Engineer: A lone phenylalanine sits among aliphatic and polar residues at the site on our target, a phage protein from bacteria.

The target sequence is: MKEIIKEIVSTSKRYKVQVIKRNDGFYTTEVFAWFEDYGYEYWAPIKQGLSLIDTENHAISIAIEHLKVYSGESD

The starting antibody Fv is: VH: QVQLVQSGAEVKKPGASVKVSCKASGYTFTDHITHWVRQAPGQGLEWMGYIYPGSGNTKYNEKFRGKATMTSDTSASTAYMELSSLRSDDTAVYYCARFDIGGDDGVYWGQGTTVTVSS VL: DIVMTQSPSTLSASVGDRVTITCKASQDIDDDLAWYQQKPGKAPKLLISDASTLESGVPSRFSGSGSGTEFTLTISSLQPDDFATYFCQQYDSLPYTFGQGTKLEIK

Backbone model:
């Protein structure tokens, strides 16, 4: 089962990234965007399972970079 | 586009060593685990271990501990696997792979390097 | 180590046939199962991830099912290009392990 270790929200609050620990002990990241469609508001994944990383600290660093790339935001 | 290009075939005598290279392109080499897998003639696939070039961390399948040594050169985006004290049963095709299975980054294999150990 | 057992070891079938290959894990691996196709002299090609997710570019006649300990790969209408060896792989835990393979021979 996957376990969410950390979640980081972009400055605009329109994007977020989750650091996920896998059963095999590796880490991956998932990027979400905030959608507002016809009265519904929700987070939906836009990228799933990016990179395979062996340590939590590296995974957090890489997640921040993934968030910047897919949000287009600096911070 | 993601590519893993391995060094050419090797013929070795028992007792020698061999170093197989795996040059990565099309992605950030230090962001991904590089795995090594072998396939002996007429047999299935065996996971040998991995290196994470971002940290230099390795982990070996117990079967290959002491036989295989995995390293990387991050400036060359290249992973290496050295096999020591070669025996005839080390004859196999050796693959490097990026196994981001189930994710958007995907799975990529090198073309394989045939190592033949014969007297 | 999680042992992956495939059946059958060899399967002979005709073009147009529906074929099924089974993979059994020695312990619960959830849906952390991949299916690969390998032709002689080539690296494996990923067909299915997460037990049932078809990889991009793979023909829709391929499908996967199962969870836990039993999994199947199905080819709904066998084509000549499907002659190959098929392997399952678990990625639930290290060491990653593969089934011994199923050789599909087309009559």
């Amino acid at each position: 089962m996957k376990e969410i270790i950390k979640e980081i929200v972009s400055t605009s609050k329109r994007y977020k990234v989750q650091v996920i620990k896998r059963n095999d002990g590796f880490y991956t990241t998932e990027v979400f965007a905030w959608f507002e469609d016809y009265g519904y508001e929700y987070w939906a994944p836009i990228k799933q399972g990016l990179s395979l990383i062996d340590t939590e600290n590296h995974a957090i660093s890489i997640a921040i970079e993934h968030l910047k790339v897919y949000s287009g935001e600096s911070d | 586009q993601v590519q893993l290009v391995q060094s050419g075939a090797e013929v070795k005598k028992p007792g020698a060593s061999v170093k197989v290279s795996c040059k990565a392109s099309g992605y950030t080499f230090t962001d991904h685990i590089t795995h090594w897998v072998r396939q002996a003639p007429g047999q299935g696939l065996e996971w040998m271990g991995y290196i994470y070039p971002g940290s230099g961390n390795t982990k070996y399948n117990e079967k290959f501990r002491g036989k295989a040594t995995m390293t990387s050169d991050t400036s060359a985006s290249t992973a290496y696997m050295e096999l020591s004290s070669l025996r005839s049963d080390d004859t196999a095709v050796y693959y490097c792979a990026r196994f981001d299975i189930g994710g958007d980054d995907g799975v990529y294999w090198g073309q394989g390097t045939t190592v033949t150990v014969s007297s | 180590d999680i042992v992956m057992t495939q059946s059958p070891s060899t399967l002979s079938a005709s073009v147009g046939d529906r074929v099924t290959i089974t993979c059994k894990a020695s312990q619960d691996i959830d849906d952390d199962l991949a299916w690969y196709q390998q032709k002689p002299g080539k690296a494996p090609k990923l067909l299915i991830s997460d037990a049932s997710t078809l990889e991009s570019g793979v023909p829709s006649r391929f499908s996967g099912s199962g969870s836990g300990t039993e999994f199947t790969l199905t080819i709904s209408s066998l084509q000549p290009d499907d002659f190959a060896t098929y392997f399952c792989q678990q990625y639930d835990s290290l060491p990653y392990t593969f089934g011994q393979g199923t050789k599909l021979e087309i009559k």

How do they meet?

Analyst: All structures and effects here come from a structure prediction model, not measurement, and real binding may differ. Numbering is sequential along each chain, and I mark antibody residues heavy or light. That phenylalanine, target Phe26, lies against heavy Ile33, heavy His35, heavy Tyr50 and light Leu94. Heavy CDR2 surrounds target Asp54, heavy CDR3 follows target Lys47 to Ser51, and light CDR3 meets target Asn23 and Asp24.

Engineer: What does heavy p.Tyr50His/p.Gly54Asp/p.Gly103Leu with light p.Tyr96Phe do?

Analyst: Computed binding goes down sharply. Heavy Tyr50 originally rests on target Phe26 and Asp54, light Tyr96 hydrogen-bonds to target Asp24, and both glycines only graze the surface. The variant has no reliable pose. Losing the light-chain hydroxyl may matter, but no change is isolated.

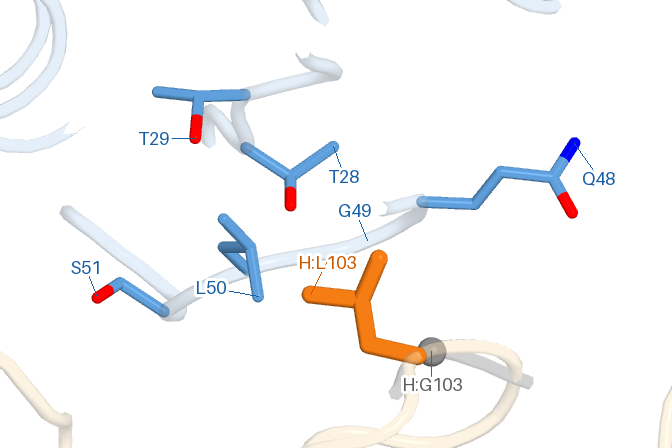
Heavy p.Gly103Leu is overlaid on the earlier pose near target Gln48 and Gly49, with the old residue gray, the new orange and the target blue. The close-ups each come from a single predicted structure, whose polar contacts are dashed; some don't hold up in repeat predictions, and the text doesn't count them.

Engineer: And heavy p.His32Leu/p.Tyr52His/p.Ser55Trp?

Analyst: This step comes out far behind the start in the prediction. It replaces heavy His32, against target Ser51, and heavy Tyr52, against target Ile53, Asp54 and His58. Tryptophan might crowd the spot where heavy Ser55 skims target Asp54, but the new contacts are too uncertain to tell.

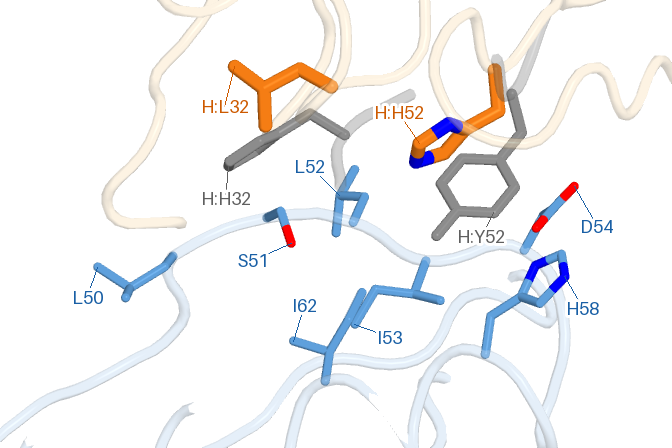
Heavy p.His32Leu/p.Tyr52His is shown with target Ser51, Ile53, Asp54 and His58.

Engineer: What about heavy p.Ile33Leu alone?

Analyst: It is predicted to bind worse. Leucine in this CDR1 position still touches target Phe26 and Leu52, but loses the backbone hydrogen bond to Leu52 and the contact with Asp54. Heavy Asp100 gains a bond to target Leu52, while heavy Asp104 loses one to target Gln48. Moving the side-chain branch seems to shift the wider fit.

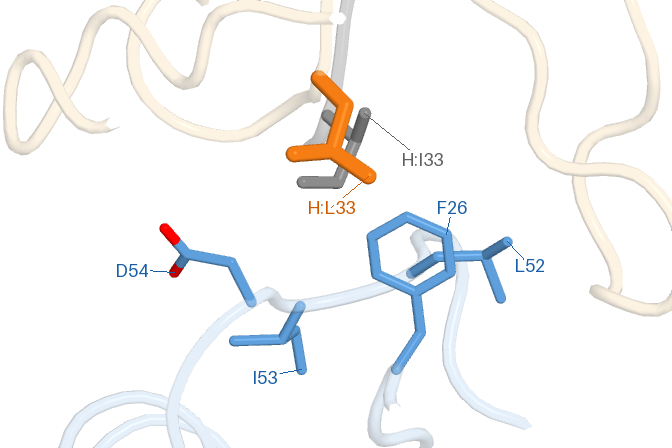
Heavy p.Ile33Leu appears beside target Phe26, Leu52 and Asp54.

Engineer: How does heavy p.Tyr50Trp/p.Ser55Gly/p.Ile101Leu with light p.Ser93Glu fare?

Analyst: The predicted effect is strongly negative, with no dependable pose. Of the replaced residues, only heavy Tyr50 makes substantial contact. A larger ring may fit poorly against target Phe26, or the glutamate may repel target Asp24.

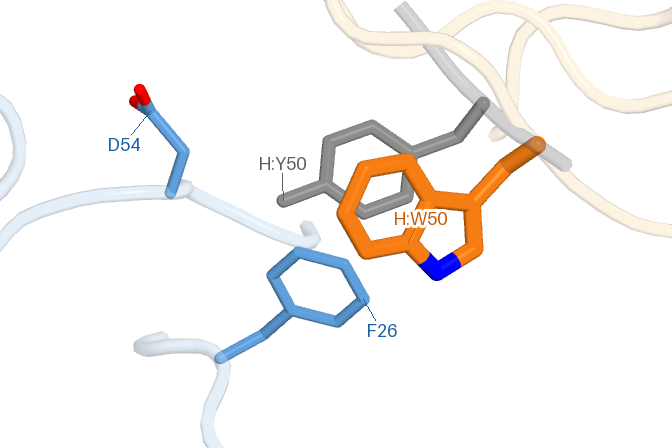
Heavy p.Tyr50Trp is drawn with target Phe26 and Asp54.

Engineer: And heavy p.His32Tyr?

Analyst: Computed binding goes down. The histidine lies against target Ser51, whereas the tyrosine variant cannot be placed with confidence. The longer side chain may not fit there.

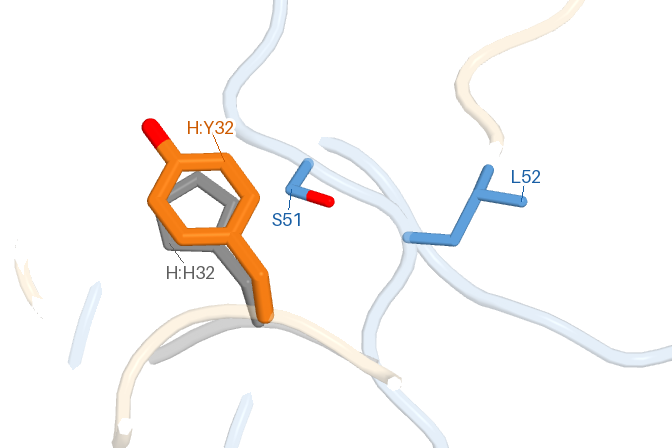
Heavy p.His32Tyr is shown near target Ser51 and Leu52.

Engineer: What about heavy p.Thr30Arg/p.Phe99Leu with light p.Ser52Thr/p.Asp92Tyr?

Analyst: This step is predicted to improve binding, and all four changes carry forward. Light Tyr92 keeps the backbone bond to target Asp24, lies against Asn23 and bonds to it through the backbone. Removing a negative charge near target Asp24 plausibly helps, though the credit cannot be separated from the other changes, which make little or no contact. Heavy Ser55 gains a bond to target Asp54, while heavy Ile33 loses its bond to target Leu52.

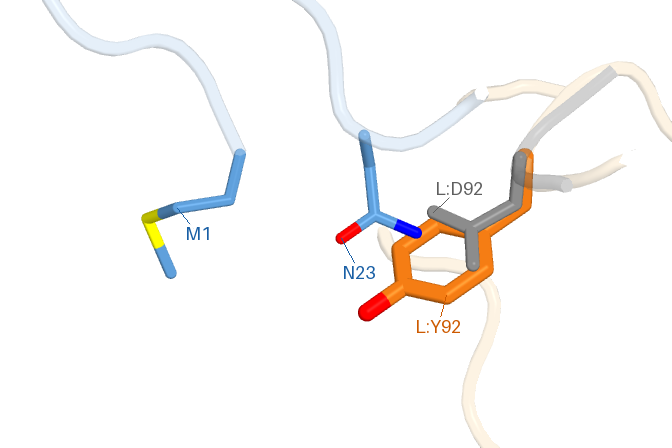
Light p.Asp92Tyr appears with target Met1 and Asn23.

Engineer: From there, what does heavy p.Tyr52Asp/p.Gly103Ile with light p.Thr53Asn do?

Analyst: It comes out ahead in the prediction and becomes the best design so far. Heavy Asp52 gives up the tyrosine's contact with target His58, keeps those with Ile53 and Asp54, and hydrogen-bonds to the Asp54 backbone despite the like charges. Heavy Ile103 rests on target Gly49, and light Asn53 has no steady contact. Heavy Asp31 and Ile33 gain backbone bonds to target Leu52, so a better-seated CDR1 may outweigh the repulsion.

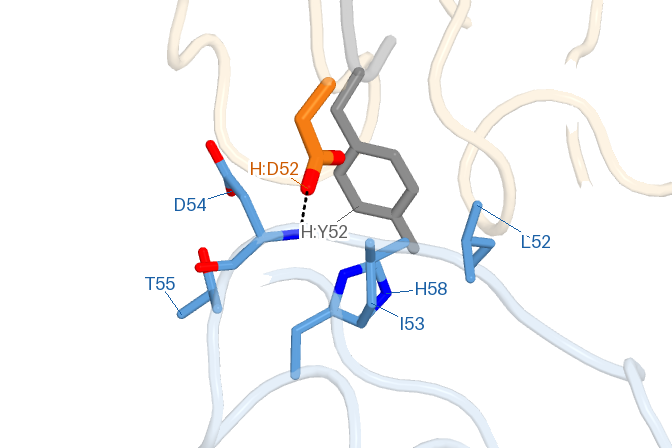
Heavy p.Tyr52Asp is drawn beside target Ile53, Asp54 and His58.

Engineer: And heavy p.Tyr50Phe/p.Gly54Arg/p.Arg98Tyr?

Analyst: It is predicted to bind far worse, and no clear pose emerges. In the best design so far, heavy Tyr50 touches target Phe26 and hydrogen-bonds to Asp54, while the other two positions hardly reach the target. The missing hydroxyl is one possible cause.

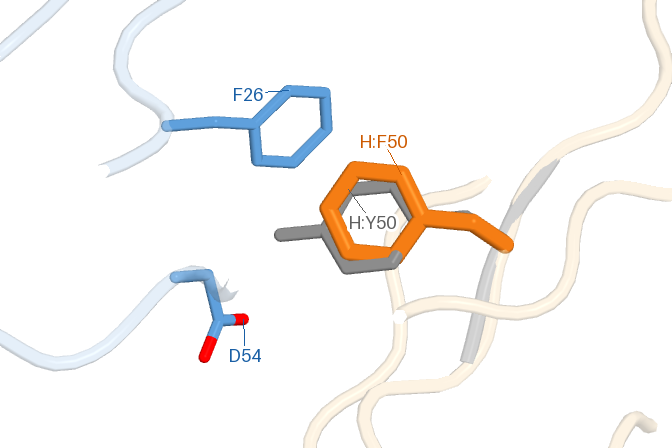
Heavy p.Tyr50Phe is overlaid on the earlier pose by target Phe26 and Asp54.

Engineer: How about heavy p.Asp31Thr/p.Asn57Asp/p.Arg98Gly with light p.Tyr92His?

Analyst: Computed binding goes down steeply. The changes reach heavy Asp31 at target Leu52 and Ile62, heavy Asn57 at target Asp54, and light Tyr92 at target Asn23. Turning a hydrogen-bond donor beside target Asp54 into an acid looks unfavorable, but there is no trustworthy pose to confirm it.

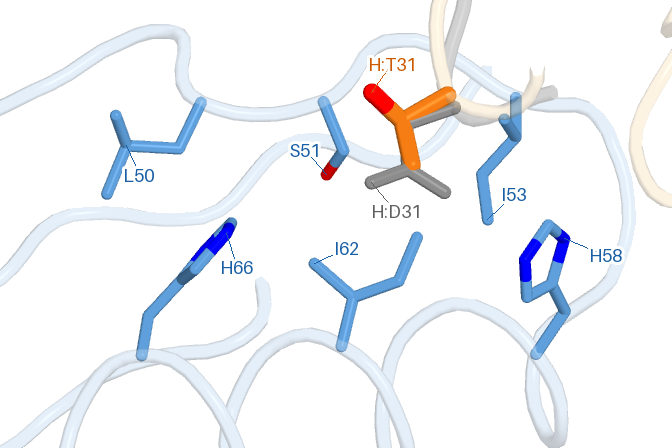
Heavy p.Asp31Thr is overlaid on the earlier pose near target Ser51, His58 and Ile62.

Engineer: What does heavy p.Asp31Ser do alone?

Analyst: The predicted effect is negative. Serine makes a backbone bond to target Ser51, but loses the bond to Leu52 and the contact with Ile62. Heavy Ile33 also loses its bond to target Leu52, suggesting that aspartate helps align the loop.

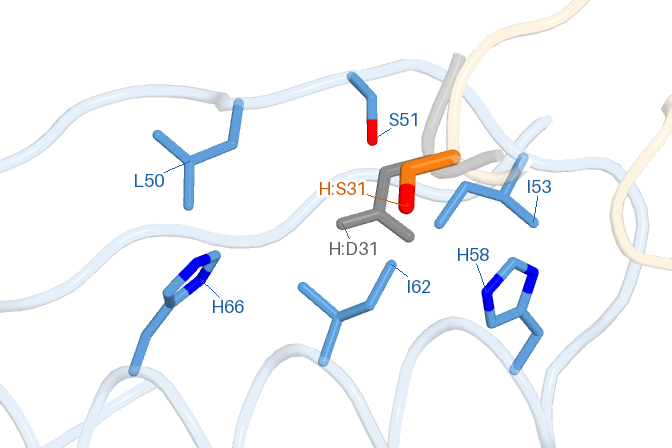
Heavy p.Asp31Ser appears with target Ser51, His58 and Ile62.

Engineer: And heavy p.His32Tyr/p.Asp52Leu/p.Ser55His/p.Ile103Gly?

Analyst: This step falls far behind in the prediction, leaving the pose unresolved. It replaces two hydrogen-bond partners of target Asp54, heavy Asp52 and Ser55, and removes the side chain on target Gly49. It also includes heavy Tyr32, already unfavorable alone, so several causes are possible.

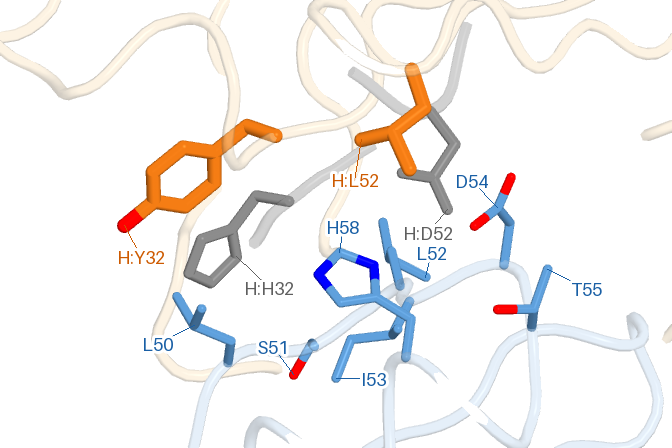
Heavy p.His32Tyr/p.Asp52Leu is shown with target Leu50, Ser51, Ile53 and Asp54.

Engineer: What about heavy p.Ile33Pro?

Analyst: Computed binding is about unchanged, and isoleucine stays. Proline has no amide hydrogen and loses the backbone bond to target Leu52, along with the Phe26 contact. It lies against target Leu52 and Ile53, and new packing of heavy Ile103 against target Ser51 and Leu52 may compensate.

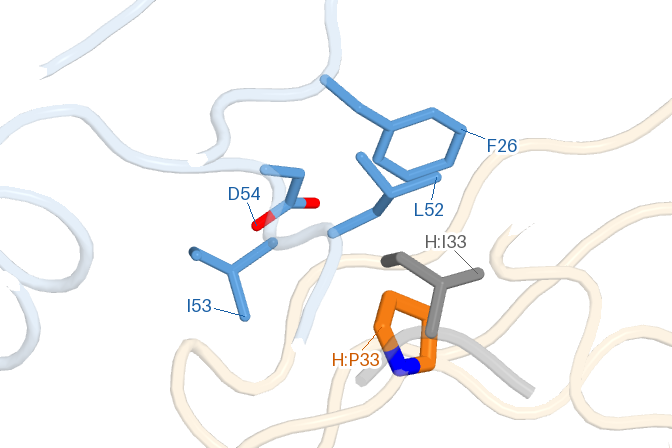
Heavy p.Ile33Pro is drawn near target Phe26, Leu52 and Ile53.

Engineer: And heavy p.Ile103Gly by itself?

Analyst: Computed binding goes up, so this reversion is kept. Glycine only brushes target Gln48 and Gly49, but heavy Asp104 regains two hydrogen bonds to the target Gln48 backbone, while bonds to target Leu50 and Arg22 disappear. Glycine's flexibility probably lets CDR3 settle along the strand. The earlier gain alongside isoleucine therefore likely comes from its companion changes.

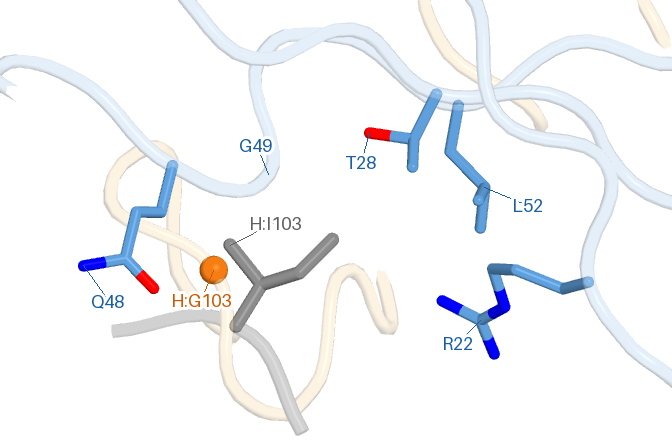
Heavy p.Ile103Gly appears beside target Gln48, Gly49 and Leu52.

Engineer: What does heavy p.Asp104Lys do?

Analyst: It is predicted to impair binding. Aspartate lies against target Lys47 and bonds to Gln48, whereas lysine merely grazes Gln48. Heavy Asp105 also loses its hold on target Leu50 and Ser51. Repulsion from target Lys47 is a plausible reason.

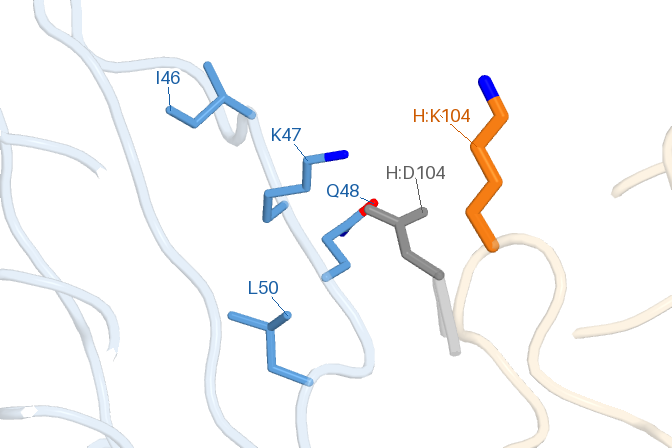
Heavy p.Asp104Lys is shown with target Lys47, Gln48 and Leu50.

Engineer: How about heavy p.Arg30His?

Analyst: The prediction is about level, so arginine remains. In the best design so far it hydrogen-bonds to target His58, while histidine only skims Ile53 and His58. That bond appears dispensable.

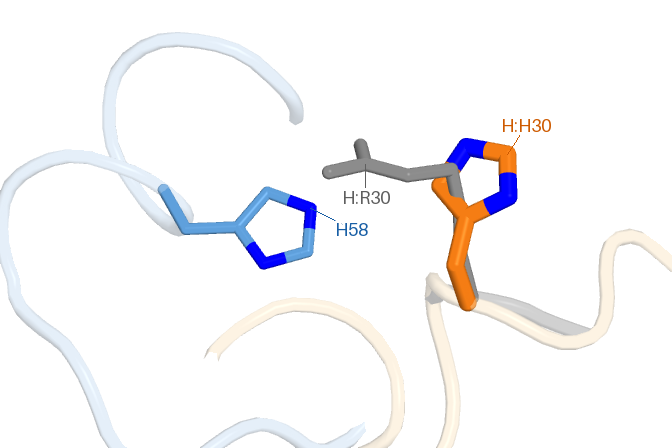
Heavy p.Arg30His is drawn with target His58.

Engineer: And heavy p.Asn57Tyr?

Analyst: It is predicted to bind much worse. Asparagine touches and hydrogen-bonds to target Asp54. With tyrosine, the antibody takes a different pose, with the ring against target Tyr70. The original polar cluster may have no room for it.

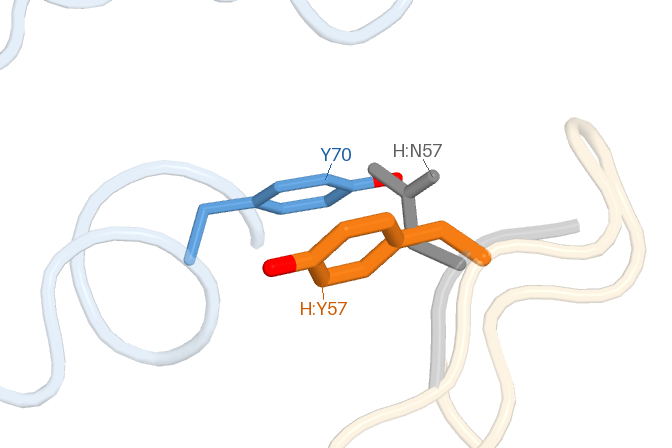
Heavy p.Asn57Tyr appears near target Tyr70, with the old binder overlaid on the new pose.

Engineer: What about light p.Ser93Met?

Analyst: The predicted effect is roughly neutral, and serine stays. Both residues scarcely reach target Asn23 and Asp24, so the longer side chain seems to add nothing.

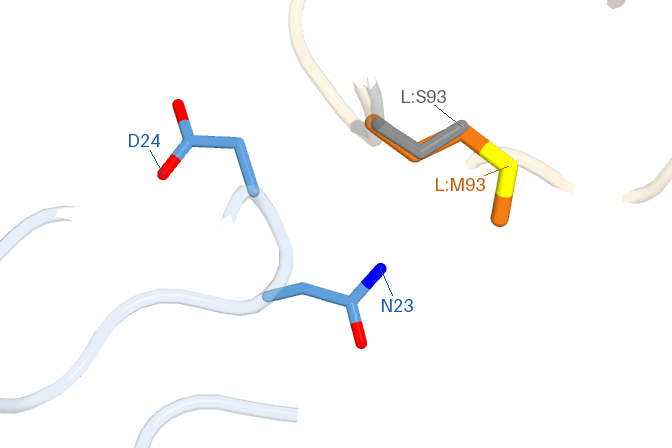
Light p.Ser93Met is shown beside target Asn23 and Asp24.

Engineer: Which design is best overall?

Analyst: The one carrying heavy p.Thr30Arg/p.Tyr52Asp/p.Phe99Leu and light p.Ser52Thr/p.Thr53Asn/p.Asp92Tyr. It is predicted to bind far better than the start, with a confidently modelled interface.

Its sequence is: VH: QVQLVQSGAEVKKPGASVKVSCKASGYTFRDHITHWVRQAPGQGLEWMGYIDPGSGNTKYNEKFRGKATMTSDTSASTAYMELSSLRSDDTAVYYCARLDIGGDDGVYWGQGTTVTVSS VL: DIVMTQSPSTLSASVGDRVTITCKASQDIDDDLAWYQQKPGKAPKLLISDATNLESGVPSRFSGSGSGTEFTLTISSLQPDDFATYFCQQYYSLPYTFGQGTKLEIK

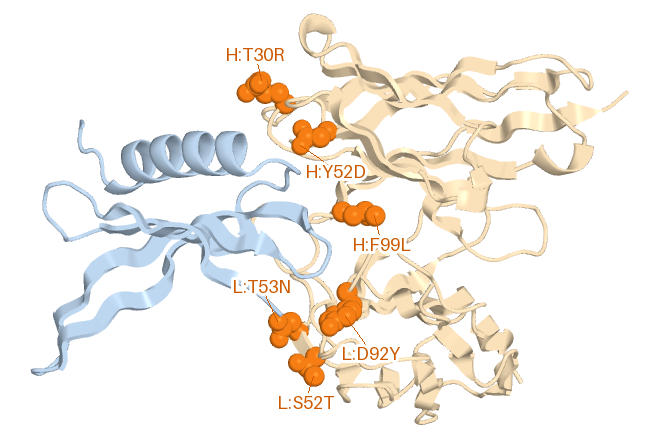
The final complex has the target pale blue, the binder pale orange and the side chains that differ from the start as orange spheres.

Engineer: What does this target want from a binder?

Analyst: The predictions favor covering target Phe26 with aliphatic heavy Ile33 and light Leu94 and the rings of heavy His35 and Tyr50. Around target Asp54 they favor hydrogen-bond partners: heavy Tyr50 and compact heavy Asp52, Ser55 and Asn57. Heavy Asp31 and Ile33 pair with the backbone of target Leu52, while flexible heavy Gly103 and acidic heavy Asp104 suit target Lys47 and Gln48. Light Tyr92 fits against target Asn23, though its support, like that for heavy Asp52, comes only from combined changes.

On the heavy chain, the predictions argue against serine at 31, tyrosine at 32 or 57, leucine at 33, isoleucine at 103 and lysine at 104. Every combination replacing heavy Tyr50 also falls far behind, although none isolates it.